# Mutating a nanobody against a Methylococcales toxin

Our target was a toxin from Methylococcales, or possibly one domain of it. Its site combined helices with a stretch of strand, and offered hydrophobic side chains alongside several acidic ones.

The target sequence: MPQYKFTGQAEGDLDAIVEYTLENWGQSQAAKYIDGLEALLENLTHAPSLGLNQDTVFKDLLSFPYAIHVVYYVETADGITVIRILHKRTDTKRHISVTQKMQ

The starting nanobody: EVQLVESGGGLVQPGGSLRLSCAASGGTSDTYSIGWFRQAPGKEREFVAAIKWSDGSTAYADSVKGRFTISADNSKNTAYLQMNSLKPEDTAVYYCAKMYGRLVTDWGQGTLVTVSS

Structure prediction before any mutation:
């Protein structure tokens, strides 16, 4: 059964996004944002090739935009692993460590 | 990253009770919920119950309302699922999960509950 998983860094990214959206948009809008993100991850799990190739960052990395963020992930045998979820204006190479890919 | 460890599963007769525990460690936030899901053989994993650490608010699947109670002890970073009036259809592997709304970031390894005569 296909499924999505999070690296420790991606989990931290999500924690920060939840805190930011709660503080700045309130509970209702934050909940909608997270629900939409979950729906996207389900879609990517079933169709990983929807993402944009980011091999220049590291091999097999894919990305997909989500509102003000970009989801960075890799395809796995069981679905996807989310590597990072970064603000769309973040310098991707600076914020994605080779040592943290696949974790 | 949160590490989740379930315990308390076992064999019980219909009408009996069990209490499952989920010990959470390694997290830095308390804005998430701990949820319980279950998966019977050949079926999809389904939601059972959830509790938010920050305010204790709870949600339950209709199939378990009135029979199961979720609770938390924040001082021990542990959530509990009290399961009463157990039925054969409650037989499943029960998984603990870290959730924001419906989004799950971490799963436990599961604990087997068997309800049988």
């Amino acid at each position: 059964m296909p499924q999505y998983k999070f690296t420790g860094q991606a989990e931290g990214d999500l924690d920060a996004i939840v805190e930011y959206t709660l503080e700045n948009w309130g509970q209702s809008q934050a909940a909608k944002y997270i629900d939409g993100l979950e729906a996207l991850l389900e879609n990517l799990t079933h169709a990983p090739s929807l993402g944009l190739n980011q091999d220049t960052v590291f091999k097999d990395l894919l990305s997909f935009p989500y509102a003000i963020h970009v989801v960075y992930y890799v395809e796995t045998a069981d679905g996807i692993t989310v590597i990072r979820i970064l603000h769309k204006r973040t310098d991707t190479k600076r914020h994605i460590s080779v040592t943290q890919k696949m974790q | 990253e949160v590490q989740l460890v379930e315990s308390g599963g076992g064999l019980v007769q219909p009408g009996g009770s069990l209490r499952l525990s989920c010990a959470a460690s390694g997290g830095t936030s308390d804005t998430y919920s701990i949820g319980w899901f279950r998966q019977a053989p050949g079926k999809e994993r389904e939601f059972v119950a959830a509790i938010k650490w920050s305010d204790g608010s709870t949600a339950y699947a209709d199939s378990v309302k009135g029979r199961f109670t979720i609770s938390a002890d924040n001082s021990k970073n542990t959530a509990y699922l009290q399961m009463n009036s157990l039925k054969p259809e409650d037989t499943a592997v029960y998984y603990c999960a870290k959730m924001y709304g419906r989004l799950v970031t971490d799963w436990g390894q599961g604990t087997l509950v068997t309800v049988s005569s």

Every structure and binding outcome here was predicted by computer, and none was measured in an assay. Numbering runs sequentially along each chain, without an antibody scheme.

At the start, the nanobody's CDR3 loop lay against the target's Phe6, Leu14, Val18, Ile34 and Leu37, and near its Glu11, Asp15 and Glu38. Each trial mutated the parent sequence, meaning the best design so far.

## Trial 1: Thr105Ser

Thr105Ser, in CDR3, sent predicted affinity sharply down. Threonine had rested against the target's Phe6 and Glu11, whereas the serine variant could not be placed with confidence. Serine keeps the hydroxyl but lacks the methyl group, which may have provided useful packing beside the aromatic ring.

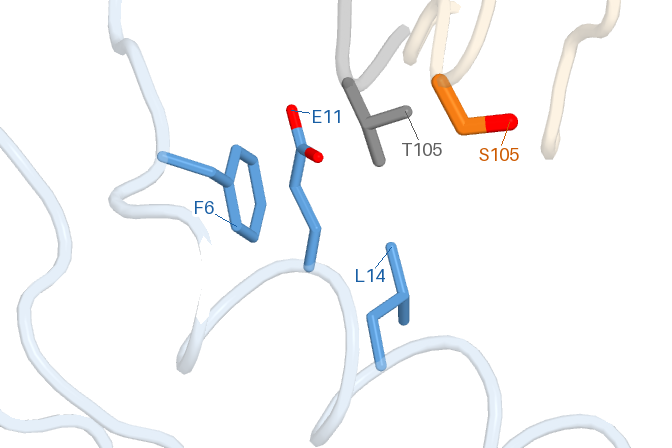
Thr105Ser near the target's Phe6, Glu11 and Leu14, with the old side chain gray, the new one orange and target residues blue. Here and below, any dashes link polar atoms that lie close in one sampled model; the text follows the consensus of the predictions, so the two can differ.

## Trial 2: Ser29Arg

Following Ser29Arg, in CDR1, the complex showed greatly impaired predicted binding. Serine had grazed the target's Glu19, so a positive charge might have seemed attractive. But arginine found no stable partner, and the nanobody's framework residue Glu44 lost contact with the target's Met1, suggesting a wider disturbance.

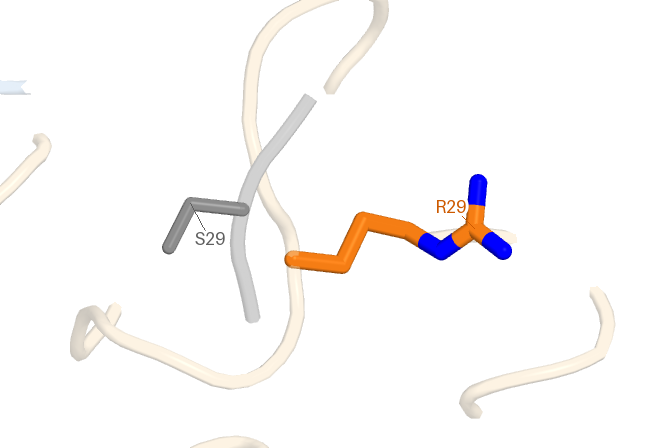
Ser29Arg with the old binder laid onto the new pose and no target residue close enough to draw.

## Trial 3: Val104Asn

Checked computationally, Val104Asn looked like a major downgrade. This CDR3 valine had only brushed the target's Tyr4 and Phe6, yet asparagine left the pose uncertain. Valine favors an extended backbone, so its role may have been to shape the loop.

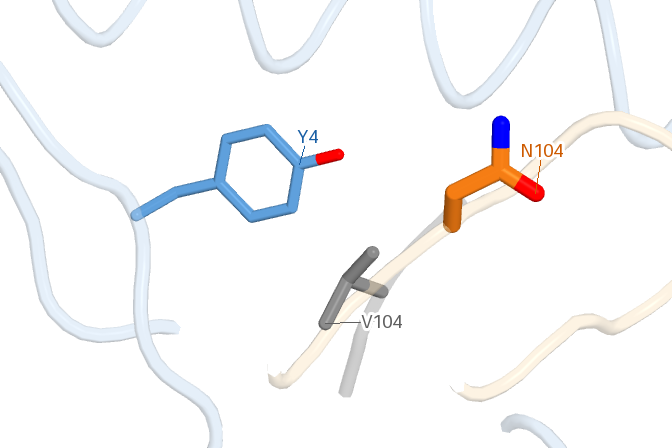
Val104Asn beside the target's Tyr4.

## Trial 4: Val104Tyr

Relative to the parent sequence, Val104Tyr greatly weakened the predicted association. Valine's light contact with the target's Tyr4 and Phe6 again gave way to an unreliable pose. With both a small polar replacement and a large aromatic one faring poorly, the compact, branched shape seemed to matter.

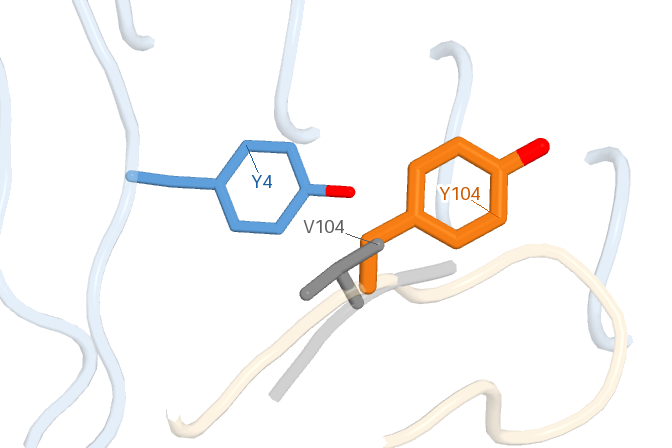
Val104Tyr near the target's Tyr4, with the variant laid onto the earlier pose.

## Trial 5: Asp30Ser

Where Asp30Ser was made, in CDR1, predicted affinity slipped. Neither side chain held steady contact with the target. Elsewhere, the nanobody's Thr31 gained contact with the target's Val18, Leu103 reached Leu41, and Thr105 hydrogen-bonded to Glu11. Those gains did not explain the decline.

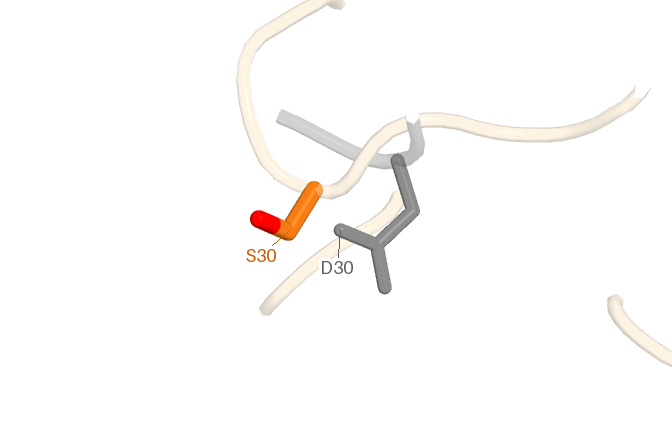
Asp30Ser, with no target residue close enough to draw.

## Trial 6: Lys98Arg

Lys98Arg brought a steep fall in computed affinity. This CDR3 lysine had formed salt bridges with the target's Glu11 and Asp15. Arginine kept the charge, but gave no dependable pose. Its broad, flat guanidinium group perhaps could not fit where lysine's compact tip served both acids.

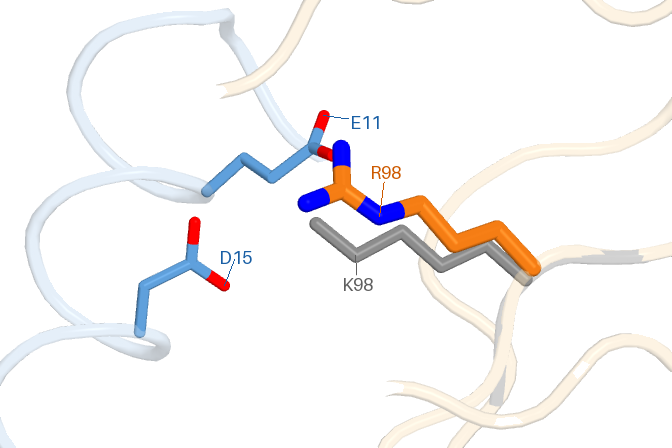
Lys98Arg near the target's Glu11 and Asp15, with the variant laid onto the earlier pose.

## Trial 7: Leu103Gln

After Leu103Gln, modelled binding was severely impaired. This CDR3 leucine had nestled among the target's Phe6, Leu14, Ile34, Leu37 and Glu38; with glutamine, no convincing arrangement emerged. Burying an amide in such oily surroundings would probably cost hydrogen bonds to water without replacing them.

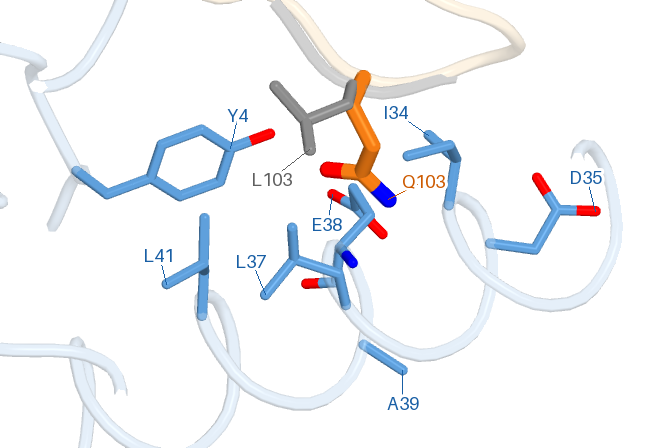
Leu103Gln laid onto the earlier pose, among target residues including Tyr4, Ile34, Leu37, Glu38 and Leu41.

## Trial 8: Thr28Asp

In silico, Thr28Asp looked like a substantial step backward. This CDR1 threonine had no persistent target contact, and the aspartate variant's placement was doubtful. Added negative charge near an acidic surface could have been responsible, though the contacts did not establish that.

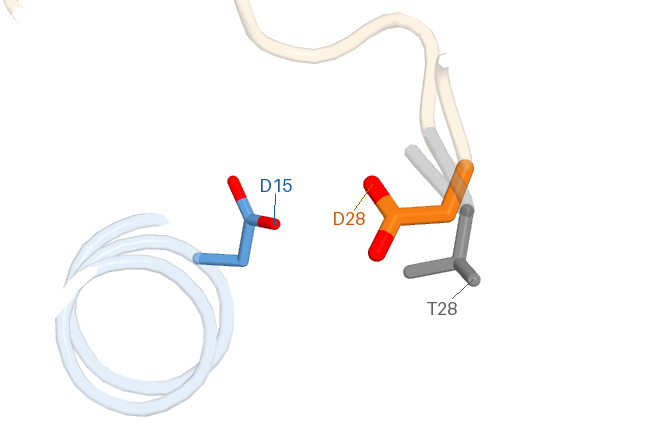
Thr28Asp with the target's Asp15.

## Trial 9: Leu103Thr

Compared with the parent sequence, Leu103Thr left the predicted association far weaker. Leucine's contacts around the target's Phe6, Leu14, Ile34 and Leu37 gave way to an unresolved pose. Threonine is shorter and partly polar, so it probably could not fill that hydrophobic pocket.

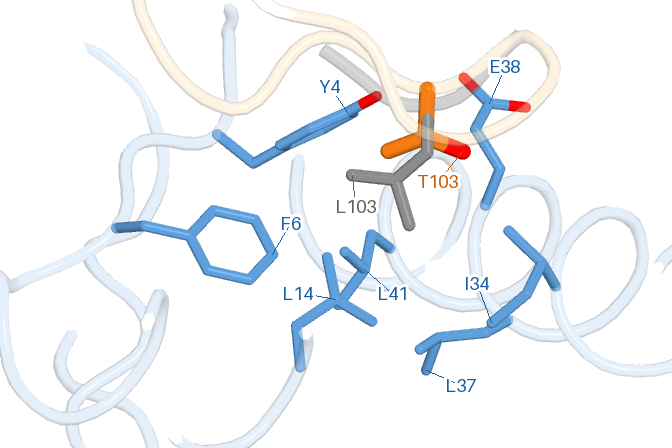
Leu103Thr laid onto the earlier pose, among the target's Tyr4, Phe6, Leu14, Ile34, Leu37, Glu38 and Leu41.

## Trial 10: Tyr100Trp

With Tyr100Trp, in CDR3, expected affinity plunged. Tyrosine had done two jobs, lying against the target's Leu14 and Val18 while hydrogen-bonding to Asp15. Tryptophan yielded no trustworthy pose. Its larger ring and differently placed hydrogen-bond donor may have prevented it from doing both.

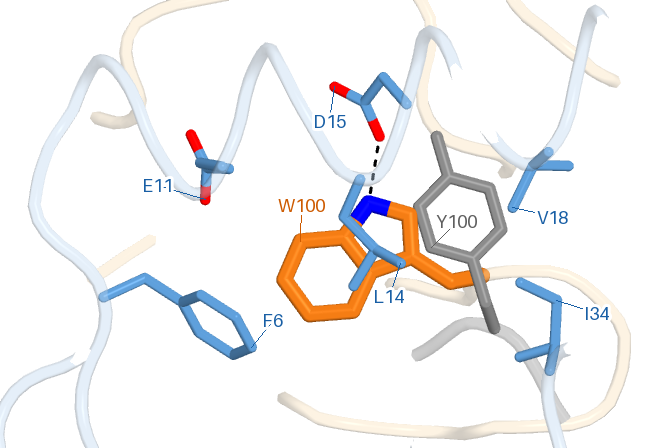
Tyr100Trp among the target's Phe6, Glu11, Leu14, Asp15, Val18 and Ile34.

## Trial 11: Arg102Lys

Arg102Lys, in CDR3, moved predicted affinity up. Arginine had skimmed the target's Tyr4, Asp35 and Glu38; lysine kept light contact with Tyr4 and Glu38, while the nanobody's Glu1 gained contact with the target's Gly8. A slimmer positive side chain may have settled more easily, though these small changes offered no firm explanation. This variant became the parent sequence.

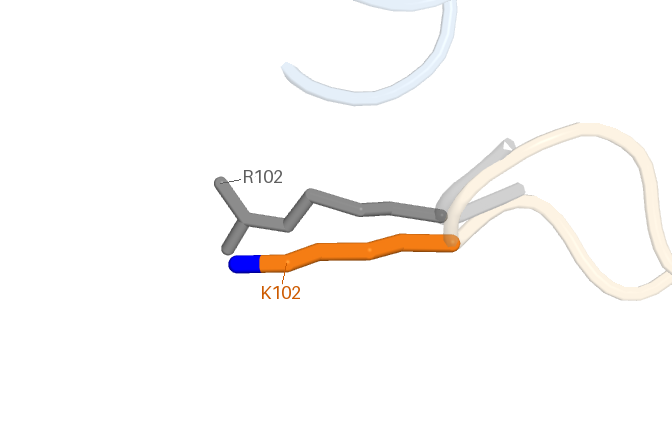
Arg102Lys, with no target residue close enough to draw.

## Trial 12: Lys98Arg

Following Lys98Arg, now alongside Lys102, predicted binding was again badly impaired. Lysine had lain against the target's Glu11 and formed salt bridges with both Glu11 and Asp15, while arginine once more left the placement unclear. The repetition suggested that geometry mattered here as well as charge.

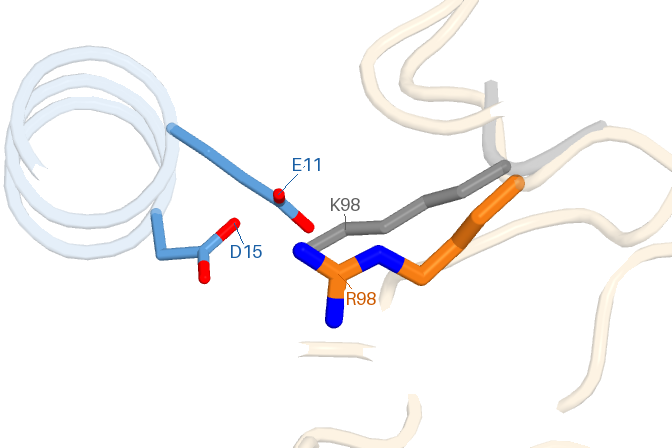
Lys98Arg laid onto the earlier pose, beside the target's Glu11 and Asp15.

## Trial 13: Leu103Val

Evaluated by computer, Leu103Val looked much poorer as a binder. Valine retained the target's Phe6, Leu14 and Glu38 and picked up Leu41, but lost Tyr4, Ile34 and Leu37. Taken with glutamine and threonine, this suggested that the pocket needed both leucine's reach and its nonpolar character.

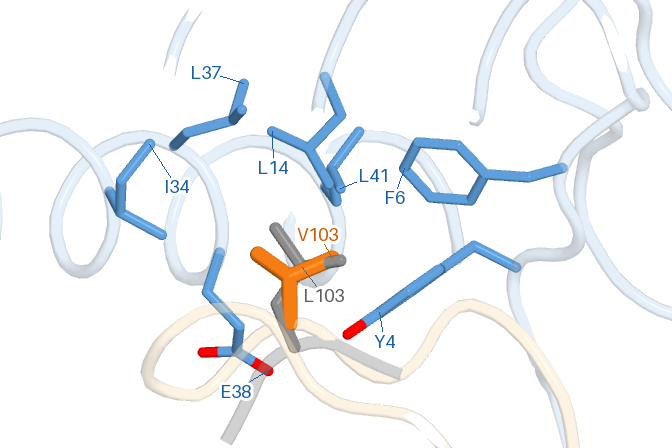
Leu103Val among the target's Tyr4, Phe6, Leu14, Ile34, Leu37, Glu38 and Leu41.

## Trial 14: Asp106Glu

Against the parent sequence, Asp106Glu markedly weakened the modelled association. This CDR3 aspartate had sat close to the target's Glu11, one negative charge beside another. Glutamate preserved that pairing, and its extra length may have aggravated the repulsion.

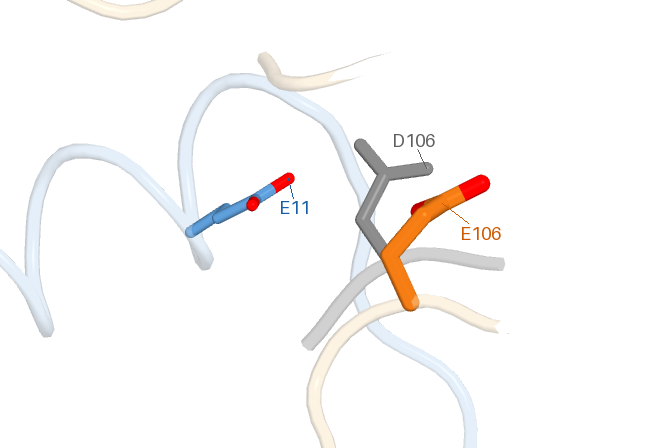
Asp106Glu beside the target's Glu11.

## Trial 15: Tyr100Val

Where Tyr100Val was introduced, predicted affinity dropped steeply. Tyrosine had covered the target's Leu14 and Val18 and hydrogen-bonded to Asp15, but the valine variant had no well-defined position. Valine offers less surface and no hydroxyl, and either loss could have mattered.

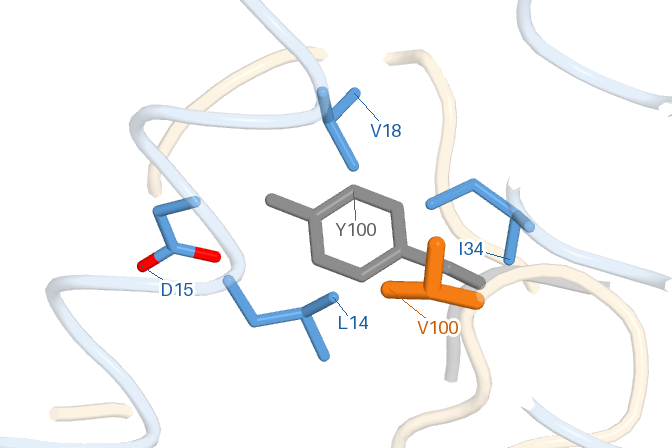
Tyr100Val near the target's Leu14, Asp15, Val18 and Ile34.

## Trial 16: Thr31Leu

Thr31Leu, in CDR1, lowered computed affinity. Threonine had touched the target's Leu22, whereas leucine met Tyr4, Phe6 and Glu11 in a different binding pose. The bulkier side chain apparently favored another arrangement, so its new contacts were no simple addition to the existing interface.

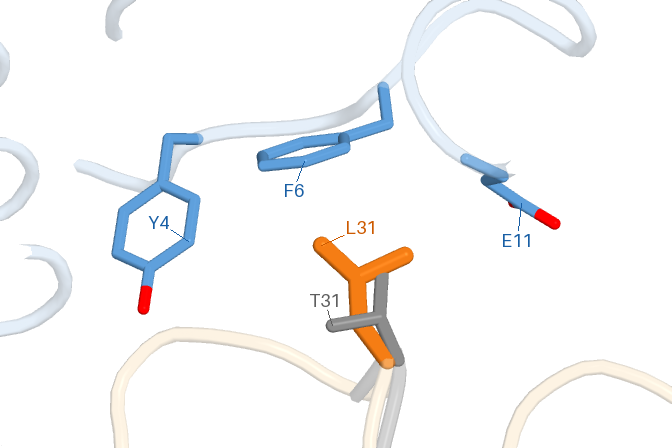
Thr31Leu near the target's Tyr4, Phe6 and Glu11, with the old binder laid onto the new pose.

## Trial 17: Lys102Val

After Lys102Val, the complex showed far poorer predicted binding. Lysine had only lightly met the target's Tyr4 and Glu38, yet valine left the pose in doubt. Since both arginine and lysine supported the complex, a long, positive side chain near Glu38 may have contributed more than those contacts implied.

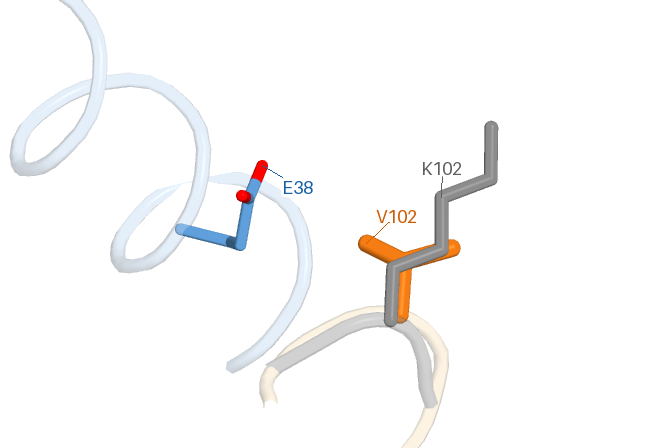
Lys102Val beside the target's Glu38.

## Trial 18: Asp106Asn

Checked in silico, Asp106Asn looked like a major upgrade. Where aspartate had faced the target's Glu11 with a like charge, asparagine formed a hydrogen bond to it. The amide is similar in size, but neutral and able to donate a hydrogen bond, so it plausibly turned repulsion into attraction, which glutamate could not do. Although the nanobody's Thr105 stopped packing against Glu11, this variant became the parent sequence.

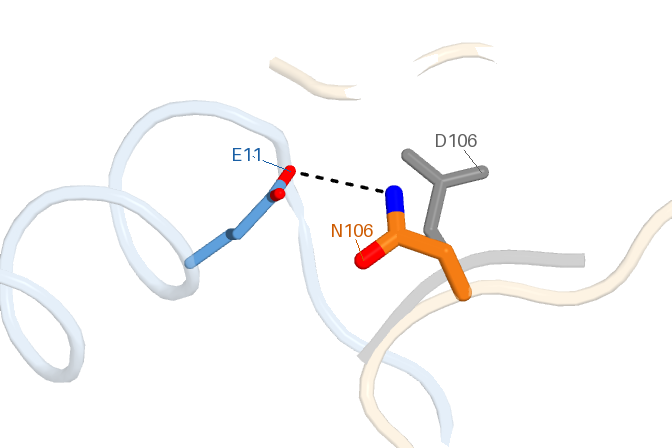
Asp106Asn beside the target's Glu11.

## Trial 19: Tyr100Thr

Relative to the parent sequence, Tyr100Thr weakened the predicted association considerably. Threonine still touched the target's Val18 and Ile34, but lost Leu14 and the hydrogen bond to Asp15. The nanobody's Thr31 also parted from the target's Leu22. A hydroxyl on so short a side chain presumably could not match tyrosine's reach.

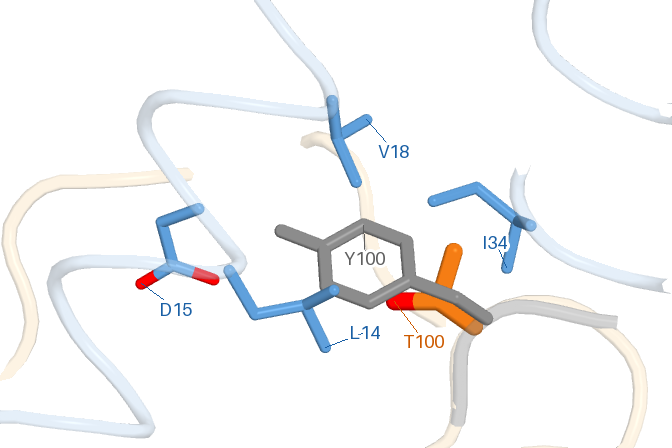
Tyr100Thr near the target's Leu14, Asp15, Val18 and Ile34.

## The resulting design

The best design carried Arg102Lys and Asp106Asn. It was predicted to bind far better than the starting nanobody, with a confidently modelled interface.

Its sequence: EVQLVESGGGLVQPGGSLRLSCAASGGTSDTYSIGWFRQAPGKEREFVAAIKWSDGSTAYADSVKGRFTISADNSKNTAYLQMNSLKPEDTAVYYCAKMYGKLVTNWGQGTLVTVSS

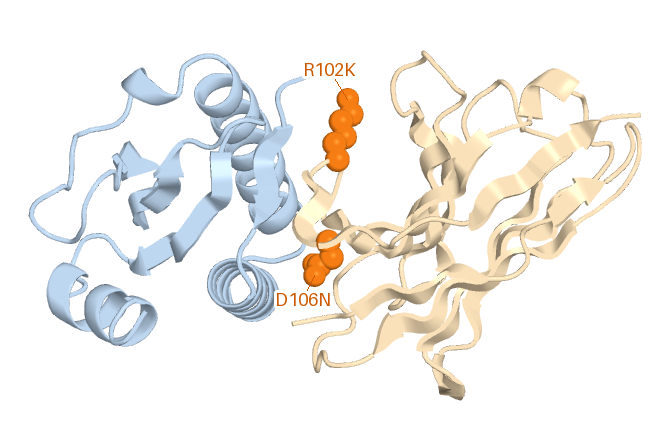
The final complex, with the target pale blue, the binder pale orange and the side chains changed by Arg102Lys and Asp106Asn as orange spheres.

## What this target wants from a binder

The predictions favored an interface carried mainly by CDR3. On the hydrophobic surface, they wanted the binder's Leu103 among the target's Tyr4, Phe6, Leu14 and Leu37, and its Tyr100 across Leu14, Val18 and Ile34, hydrogen-bonded to Asp15. Compact, branched residues suited the neighboring positions: the binder's Val104 made a backbone hydrogen bond to the target's Tyr4, and Thr105 rested on Phe6.

Facing the target's acids, they favored the binder's Lys98 bridging Glu11 and Asp15, Lys102 beside Glu38, and a neutral hydrogen-bond donor, Asn106, at Glu11. In CDR1, they preferred the original residues, with Ser29 hydrogen-bonded to the target's Glu19 and Thr31 against Leu22.

They argued against an acid at binder position 106, shorter or polar residues at 103, arginine at 98 or 29, and losing the long positive side chain at 102 or the tyrosine at 100. Even conservative mutations could be costly in these models, so each side chain needed the right shape as well as the right chemistry.